The target is a bacterial adenine phosphoribosyltransferase, the salvage enzyme that converts adenine to AMP. The site consists mostly of loops, flanked by parts of neighbouring strands and helices.

Target sequence: MDLKDHIRTVPDFPKPGILFYDISTLLAHPAAWRECVNQLKTIIAPMKPDLLIGIESRGFLPAAPLALELGVGFTMVRKKGKLPGECISHEYDLEYGSDIVQIQADAVKPGQKVVILDDLLATGGTLRAAIELSQKVGADVAGAACIIELLGLGGRDGLNAPFHSLISYEI

The starting design is a 78-residue minibinder that meets this site with a helix, three strands and their connecting loops.

Starting sequence: QTLEELYEKNLELMKEIAKEIKRYMYGEDSEDDDDFLPEAVLRPKIVDGKLIFQYAFKTNDGAFVQYRDENGNVVDIQ

In silico complex, binder last:
């Protein structure tokens, strides 16, 4: 099964001249979604993570079923203000500003081995910030993975952890 | 016009496009437009001997890619 056959590219959305990469058809297809989780498991199981970390919101989608497949839990990295309780923050730069990601202060034990999941890597800014935030709270970041990678943006080059993707597009 | 000047011009245009994407995907909220903008990158590249600016955006809903020439016109790269 070729997972790329289940990714829809939508031209001129939301406006003329914009190409949108739509994962929704992969998510809705039972066999393709199962295969996606199985391929992630094949990559990630050898790393033996104690915990997965999903990046909001669509990183939760691969993290949750994969955690069950691996017999581990997962926790969330979210934008500022989205998580309850005491949080640890990490500010990072964007092309035209900055943003803040957070993790709950008790989400990761020091030295715990983690793998970080998102649905798509484009610029790499949010994933890089999640890796740095996880390291800041004492996690051993064994790797990161995405379902989709947009090549040519340099997103994987700035990551301070091994990175894997299942589907790539040259753009 | 220098490459730095073109880059700054395209960065401002990319910011405006990011605001439009935010409005279409999340509605026309009264919040400050500079808050909660999508993650984005601006990459100049040469395509068929011409300077093209690649705009890439990532939101909670997906990734968006657009190309513009040095005059700011939307172009189709195949």
């Amino acid at each position: 099964m070729d997972l790329k056959d289940h990714i829809r590219t939508v031209p001129d959305f939301p406006k003329p001249g914009i190409l949108f990469y739509d994962i929704s058809t992969l998510l809705a297809h039972p066999a393709a979604w199962r295969e996606c989780v199985n391929q992630l498991k094949t990559i990630i199981a050898p790393m033996k993570p104690d915990l997965l970390i999903g990046i909001e919101s669509r990183g939760f989608l691969p993290a949750a079923p994969l955690a069950l497949e691996l017999g581990v839990g997962f926790t969330m990295v979210r934008k500022k203000g989205k998580l309850p309780g005491e949080c640890i923050s990490h500010e990072y730069d964007l092309e035209y500003g900055s943003d803040i990601v957070q993790i709950q202060a008790d989400a990761v034990k020091p030295g715990q081995k983690v793998v970080i999941l998102d649905d798509l890597l484009a610029t790499g800014g949010t994933l890089r910030a999640a890796i740095e935030l996880s390291q800041k709270v004492g996690a051993d970041v064994a790797g990161a993975a995405c379902i989709i990678e947009l090549l040519g943006l340099g997103g994987r080059d700035g990551l301070n952890a091994p990175f894997h993707s299942l589907i790539s597009y040259e753009i | 016009q220098t490459l730095e000047e073109l880059y700054e011009k395209n960065l401002e245009l990319m910011k405006e496009i990011a605001k439009e994407i935010k409005r279409y995907m999340y509605g026309e909220d009264s919040e400050d437009d500079d808050d909660f903008l999508p993650e984005a990158v601006l990459r100049p590249k040469i395509v068929d001997g011409k300077l093209i600016f690649q705009y890439a955006f990532k939101t909670n809903d997906g990734a968006f890619v657009q190309y513009r020439d040095e005059n700011g016109n939307v172009v189709d790269i195949q």

All structures and binding effects are model predictions, and experiments might show otherwise. Each variant is compared with the parent sequence, the best design up to that point.

## Variant 1: positions 18 and 43

If alanine 18 is mutated to tyrosine and arginine 43 to serine, predicted binding stays about the same. Ala18, on the binder's helix, rests against target Tyr96, whereas Tyr18 finds no lasting partner. Arg43 lies along target Leu153 and hydrogen-bonds to its backbone, but the short serine hardly reaches it. The contacts do not explain why these losses cost so little. Neither mutation is kept.

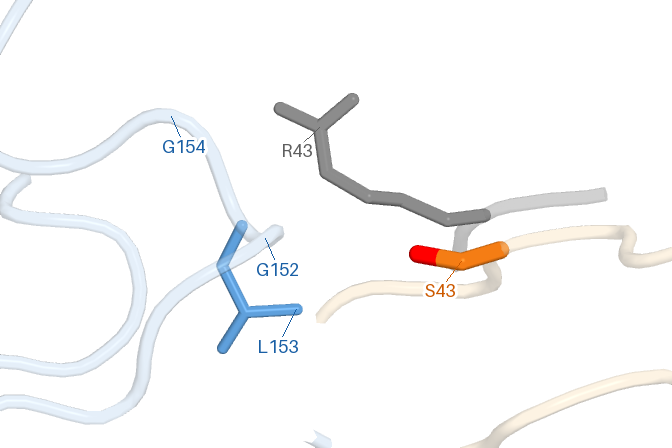
Arginine 43 to serine, with the old side chain in gray, the new one in orange, and target Gly152, Leu153 and Gly154 in blue. Dashes in these pictures mark polar contacts in a single prediction; only those that persist from model to model count as bonds in the text.

## Variant 2: positions 39 and 57

Versus the parent sequence, the variant with glutamate 39 to arginine and phenylalanine 57 to histidine is predicted to bind worse. Glu39, on the binder's first strand, hydrogen-bonds to the side chains of target Thr123 and Thr126 and to the backbone from Gly124 to Thr126. Such a cluster of hydroxyl and amide groups suits a carboxylate and probably disfavors a long, positive arginine. Phe57 only grazes target Tyr96. The variant cannot be placed reliably on the target, so its contacts are unknown, and it is dropped.

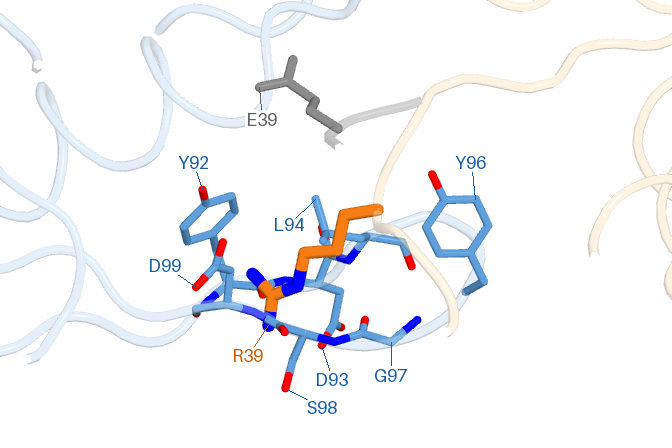
Glutamate 39 to arginine, with the variant overlaid on the parent's pose near target Tyr92, Leu94, Tyr96 and Asp99.

## Variant 3: positions 14 and 39

Upon mutation of methionine 14 to aspartate and glutamate 39 to asparagine, the complex is predicted to form less readily. Met14 lies against target Glu95 and Tyr96, so aspartate would bring a negative charge near another. Asparagine is shorter than Glu39 and lacks its charge. Either mutation could be responsible, and there is no dependable model of the complex to separate them. The parent is retained.

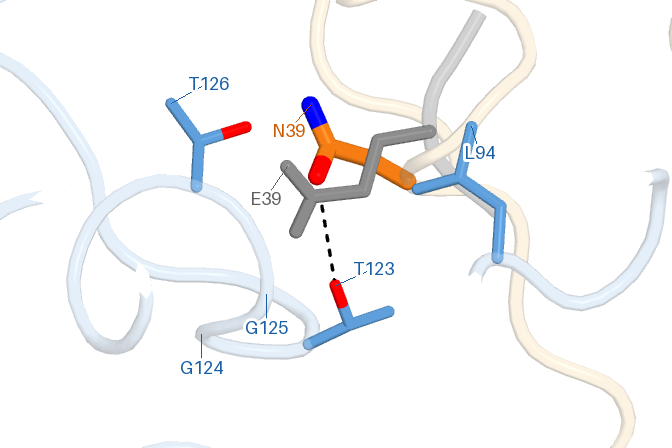
Glutamate 39 to asparagine, beside target Leu94 and Thr123 to Thr126.

## Variant 4: positions 39 and 74

The predicted consequence of glutamate 39 to leucine with valine 74 to alanine is weakened binding. A leucine side chain cannot accept the hydrogen bonds that Glu39 receives, while alanine shortens a binder loop residue that touches target Gly17. The polar loss seems the likelier cause, although the variant's binding geometry is uncertain. Both mutations are discarded.

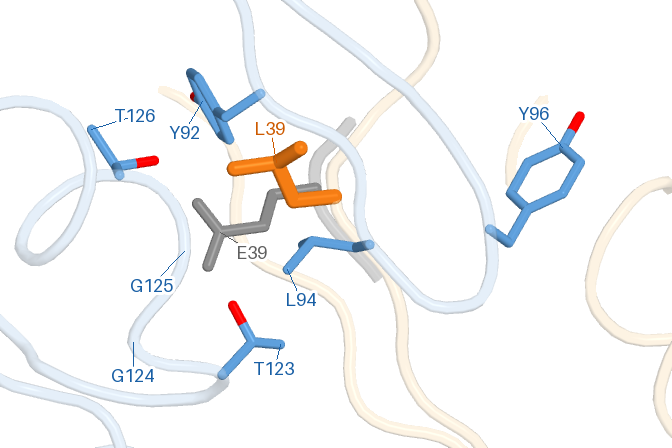
Glutamate 39 to leucine, among target Tyr92, Leu94, Tyr96 and Thr123 to Thr126.

## Variant 5: position 24

Introduced into the parent sequence, tyrosine 24 to glutamate does not appreciably alter predicted binding. Tyr24, on the helix, leans on target Pro14 and Lys15, and glutamate keeps both contacts. The aromatic ring therefore appears dispensable, but with nothing gained, tyrosine stays.

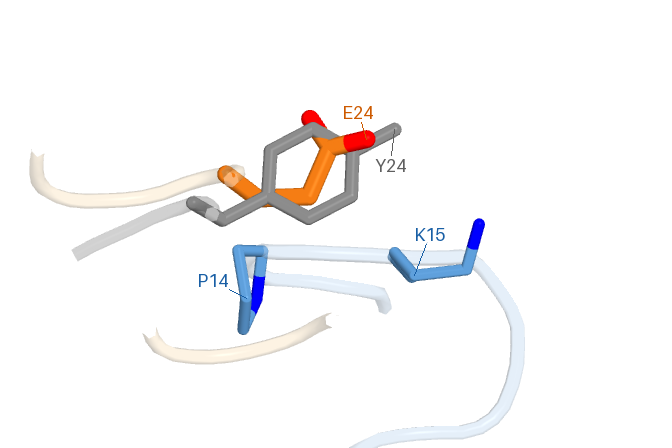
Tyrosine 24 to glutamate, next to target Pro14 and Lys15.

## Variant 6: position 39

Glutamate 39 to aspartate leaves predicted affinity about as it is. The shorter acid keeps hydrogen bonds to the side chain and backbone of target Thr126, loses those to Thr123, Gly124 and Gly125, and gains one to Tyr92. It also sits close to the like charge of target Asp99. A carboxylate seems able to serve here even with rearranged partners. The parent keeps Glu39.

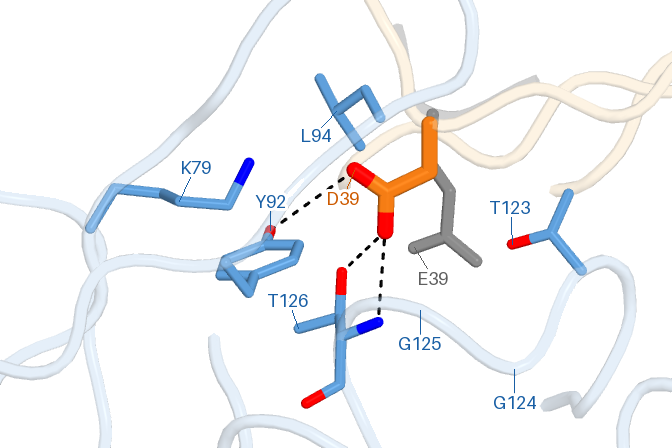
Glutamate 39 to aspartate, with target Lys79, Tyr92, Leu94 and Thr123 to Thr126.

## Variant 7: position 41

If valine 41 is mutated to asparagine, computed binding holds roughly steady. Val41, on the first strand, touches target Thr123 and Leu153, while the polar asparagine touches only Thr123. This suggests that a hydrophobic contact with Leu153 from this position contributes little. The mutation is not carried forward.

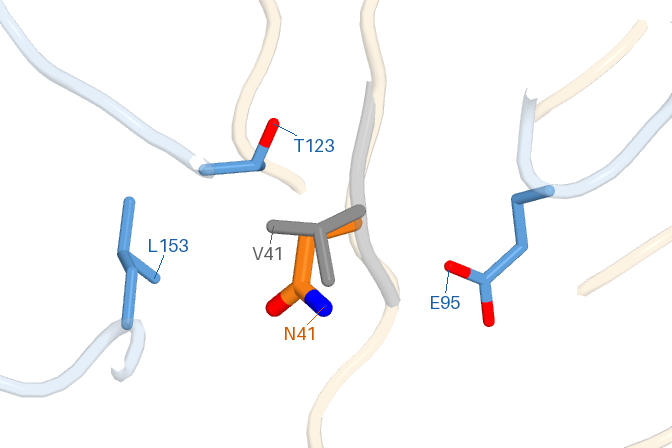
Valine 41 to asparagine, near target Glu95, Thr123 and Leu153.

## Variant 8: positions 39 and 64

Relative to the parent sequence, glutamate 39 to phenylalanine with phenylalanine 64 to leucine gives worse predicted binding. The first mutation offers a bulky nonpolar ring to the target's hydrogen-bond donors. The second removes a ring from the binder's third strand that nestles among target Phe13, Pro14, Ile18 and Phe20. Both are plausibly harmful, but no trustworthy arrangement of the complex emerges, and the parent stands.

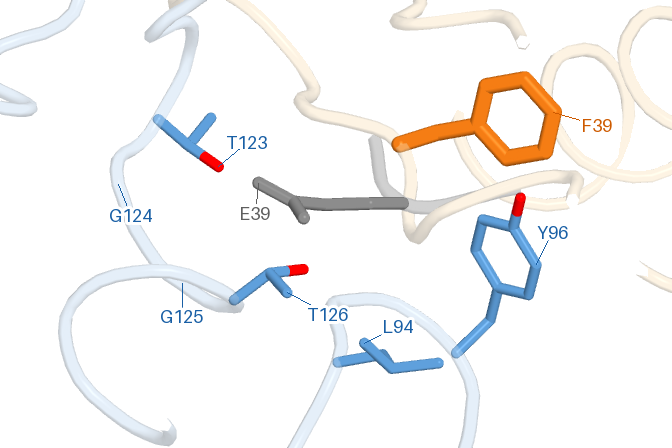
Glutamate 39 to phenylalanine, beside target Leu94, Tyr96 and Thr123 to Thr126.

## Variant 9: position 24

Upon mutation of tyrosine 24 to aspartate, the complex is expected to form about as readily as before. Asp24 still touches target Pro14 and Lys15 and adds a salt bridge to the lysine. Elsewhere, binder Met14 and Leu37 lose contact with target Tyr96, as does binder Phe64 with target Phe13, which may offset the new charge pair. Tyr24 is retained.

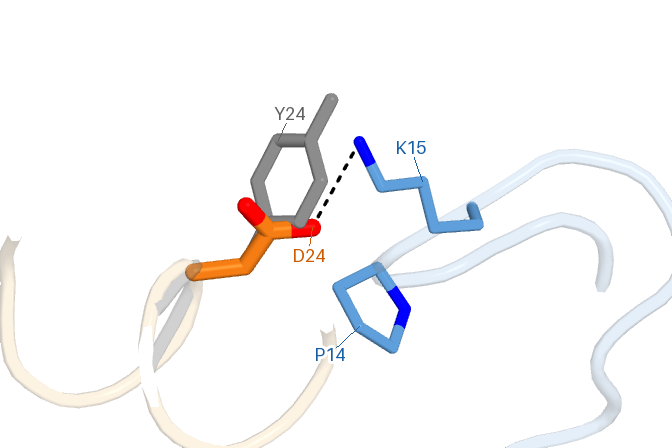
Tyrosine 24 to aspartate, alongside target Pro14 and Lys15.

## Variant 10: positions 17 and 56

The computed effect of isoleucine 17 to leucine with alanine 56 to valine is strengthened binding. On the helix, Ile17 only brushes target Ile18, whereas leucine settles against it. On the second strand, valine keeps alanine's contact with target Leu153 while offering more nonpolar surface and a greater preference for strands. Binder Arg43 and Gln66 also gain hydrogen bonds to the target backbone, at Ile171 and Pro16 respectively. A closer hydrophobic fit is a reasonable explanation, though neither mutation can be credited alone. Both enter the parent sequence.

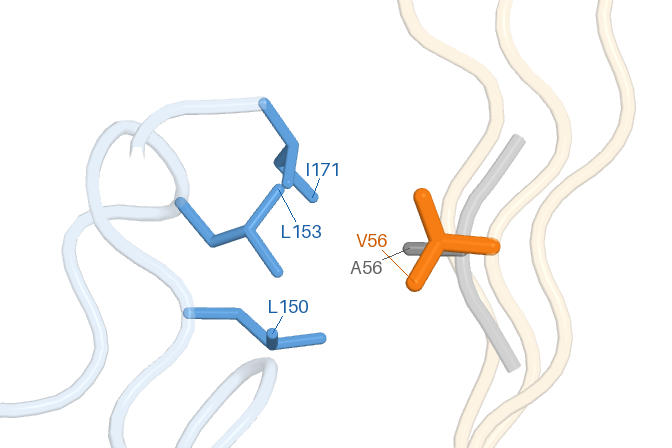
Alanine 56 to valine, with target Leu150, Leu153 and Ile171.

## Variant 11: positions 39 and 58

Placed in the new parent, glutamate 39 to threonine and lysine 58 to histidine severely impair predicted binding. Of the Glu39 hydrogen bonds, threonine keeps only that to the side chain of target Thr126. Lys58, on the second strand, forms a salt bridge with target Asp118 and touches Leu120 and Ala122. The shorter, mostly neutral histidine retains just the Leu120 contact. Weakening both polar anchors at once may explain the large drop, and the variant is set aside.

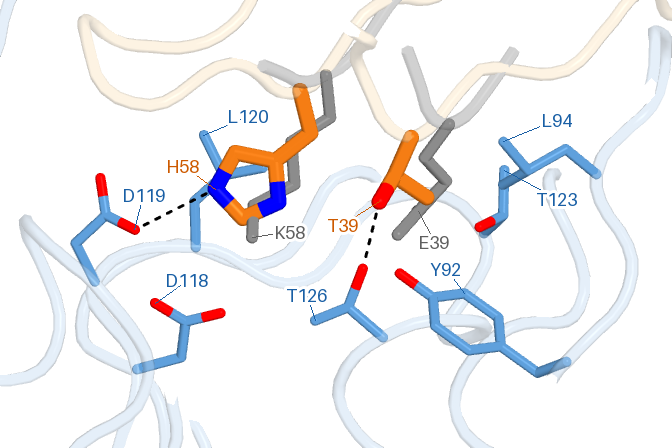
Glutamate 39 to threonine and lysine 58 to histidine, with target Leu94, Asp118, Leu120, Thr123 and Thr126.

## Variant 12: position 41

Valine 41 to alanine improves predicted affinity for the target. Valine presses against target Thr123, while alanine only skims it, along with Glu95, Tyr96 and Leu153. The gains are nearby: binder Leu37 and Leu42 now meet target Tyr96, and Glu39 meets target Leu94, although binder Ala40 and Arg43 lose some contacts. A smaller residue may let the strand seat better, which would fit the lack of benefit from the larger asparagine in the earlier parent. Ala41 is carried forward.

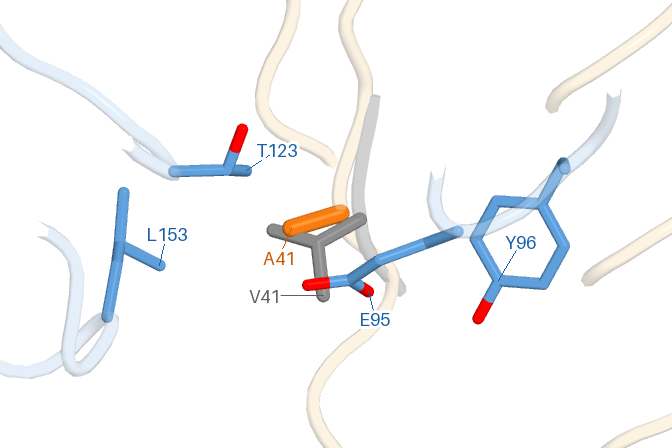
Valine 41 to alanine, among target Glu95, Tyr96, Thr123 and Leu153.

## Variant 13: positions 39 and 43

If glutamate 39 is mutated to methionine and arginine 43 to valine, predicted binding falls sharply. Methionine fits against target Tyr92, Leu94, Thr123, Gly125 and Thr126 but makes none of glutamate's hydrogen bonds. In this parent, Arg43 forms a salt bridge with target Glu95 as well as its bond to the Leu153 backbone, and valine loses both. Nonpolar contact appears a poor substitute for these interactions, though each mutation's share is unknown. Neither is kept.

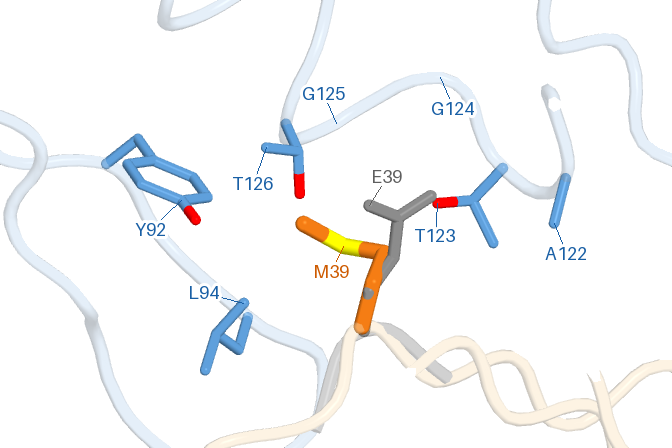
Glutamate 39 to methionine, beside target Tyr92, Leu94 and Ala122 to Thr126.

## Variant 14: positions 42 and 43

Compared with the parent sequence, the variant with leucine 42 to tyrosine and arginine 43 to asparagine is modelled as binding worse. Leu42 rests on target Tyr96, but the larger tyrosine makes no persistent contact. Asn43, short and neutral, gives up the links to target Glu95 and the Leu153 backbone. Binder Leu17 and Ile21 also part from target Ile18. Because serine at position 43 is tolerated in variant 1, any cost of losing arginine may depend on the salt bridge, which the starting design lacks. The parent is unchanged.

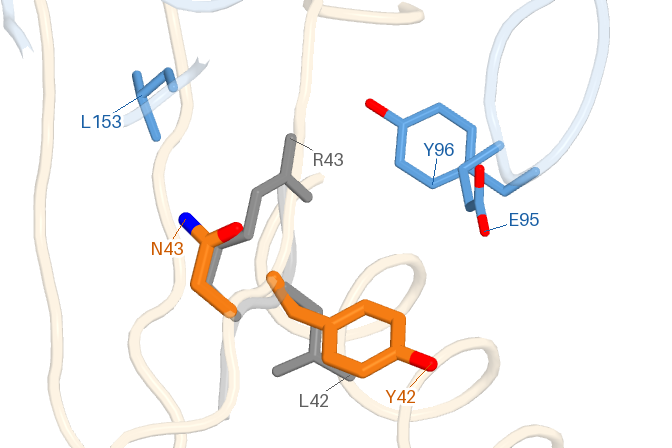
Leucine 42 to tyrosine and arginine 43 to asparagine, near target Glu95, Tyr96 and Leu153.

## Variant 15: position 38

Upon mutation of proline 38 to glutamine, the complex is predicted to form more readily. Pro38, at the start of the first strand, has no stable target contact in this parent. Glutamine hydrogen-bonds to the backbone of target Glu56 through its side chain and to target Tyr92 through its own backbone. Nearby, the backbone of binder Asp35 gains a bond to target Lys79. The benefit probably comes from adding a polar side chain and freeing the backbone from proline's ring. Gln38 is kept.

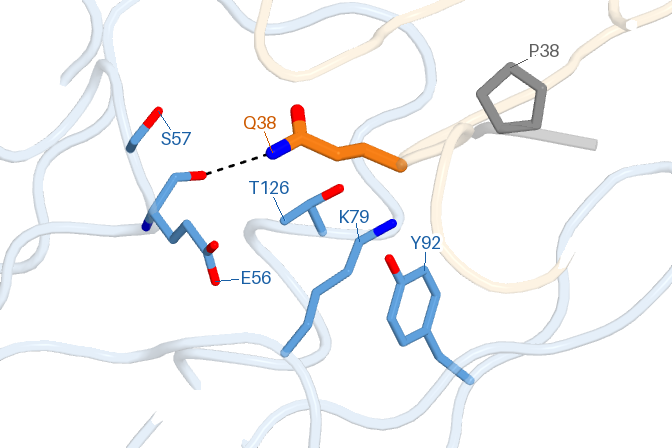
Proline 38 to glutamine, with the old binder overlaid on the new pose near target Glu56, Ser57, Lys79 and Tyr92.

## The final design and what the target favors

The best design is variant 15, which combines isoleucine 17 to leucine, proline 38 to glutamine, valine 41 to alanine and alanine 56 to valine. It is predicted to bind far better than the starting design, and its interface is modelled with confidence.

Final sequence: QTLEELYEKNLELMKELAKEIKRYMYGEDSEDDDDFLQEAALRPKIVDGKLIFQYVFKTNDGAFVQYRDENGNVVDIQ

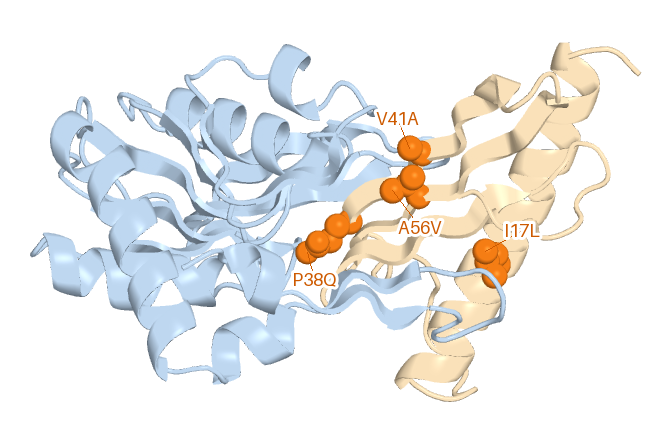
The whole final complex, with the target in pale blue, the binder in pale orange and the side chains that differ from the start as orange spheres.

The predictions most consistently favor a carboxylate at binder position 39, facing target Thr123 to Thr126, with aspartate doing about as well as glutamate. Every variant without an acid there fares worse, although each also carries a second mutation. The favored design also pairs positive side chains with target acids, Lys58 with Asp118 and Arg43 with Glu95, though neither position is tested alone.

Around these anchors, the predictions favor nonpolar side chains on the target's hydrophobic patches: Leu17 against Ile18, Val56 against Leu153, and Phe64 among Pro14, Ile18 and Phe20. In the final model, the binder's Ala63 and Val65 pair backbone to backbone with target Tyr21 and Leu19, and its helix covers target Tyr96. The first strand does better with glutamine than proline at position 38 and with a small alanine at 41, while helix position 24 accepts tyrosine or either acid.

The predictions argue against a neutral or positive residue at position 39. More tentatively, since the evidence comes from paired mutations, they also disfavor aspartate at 14, tyrosine at 42, loss of the ring at 64, and removal of the salt bridges at 43 and 58.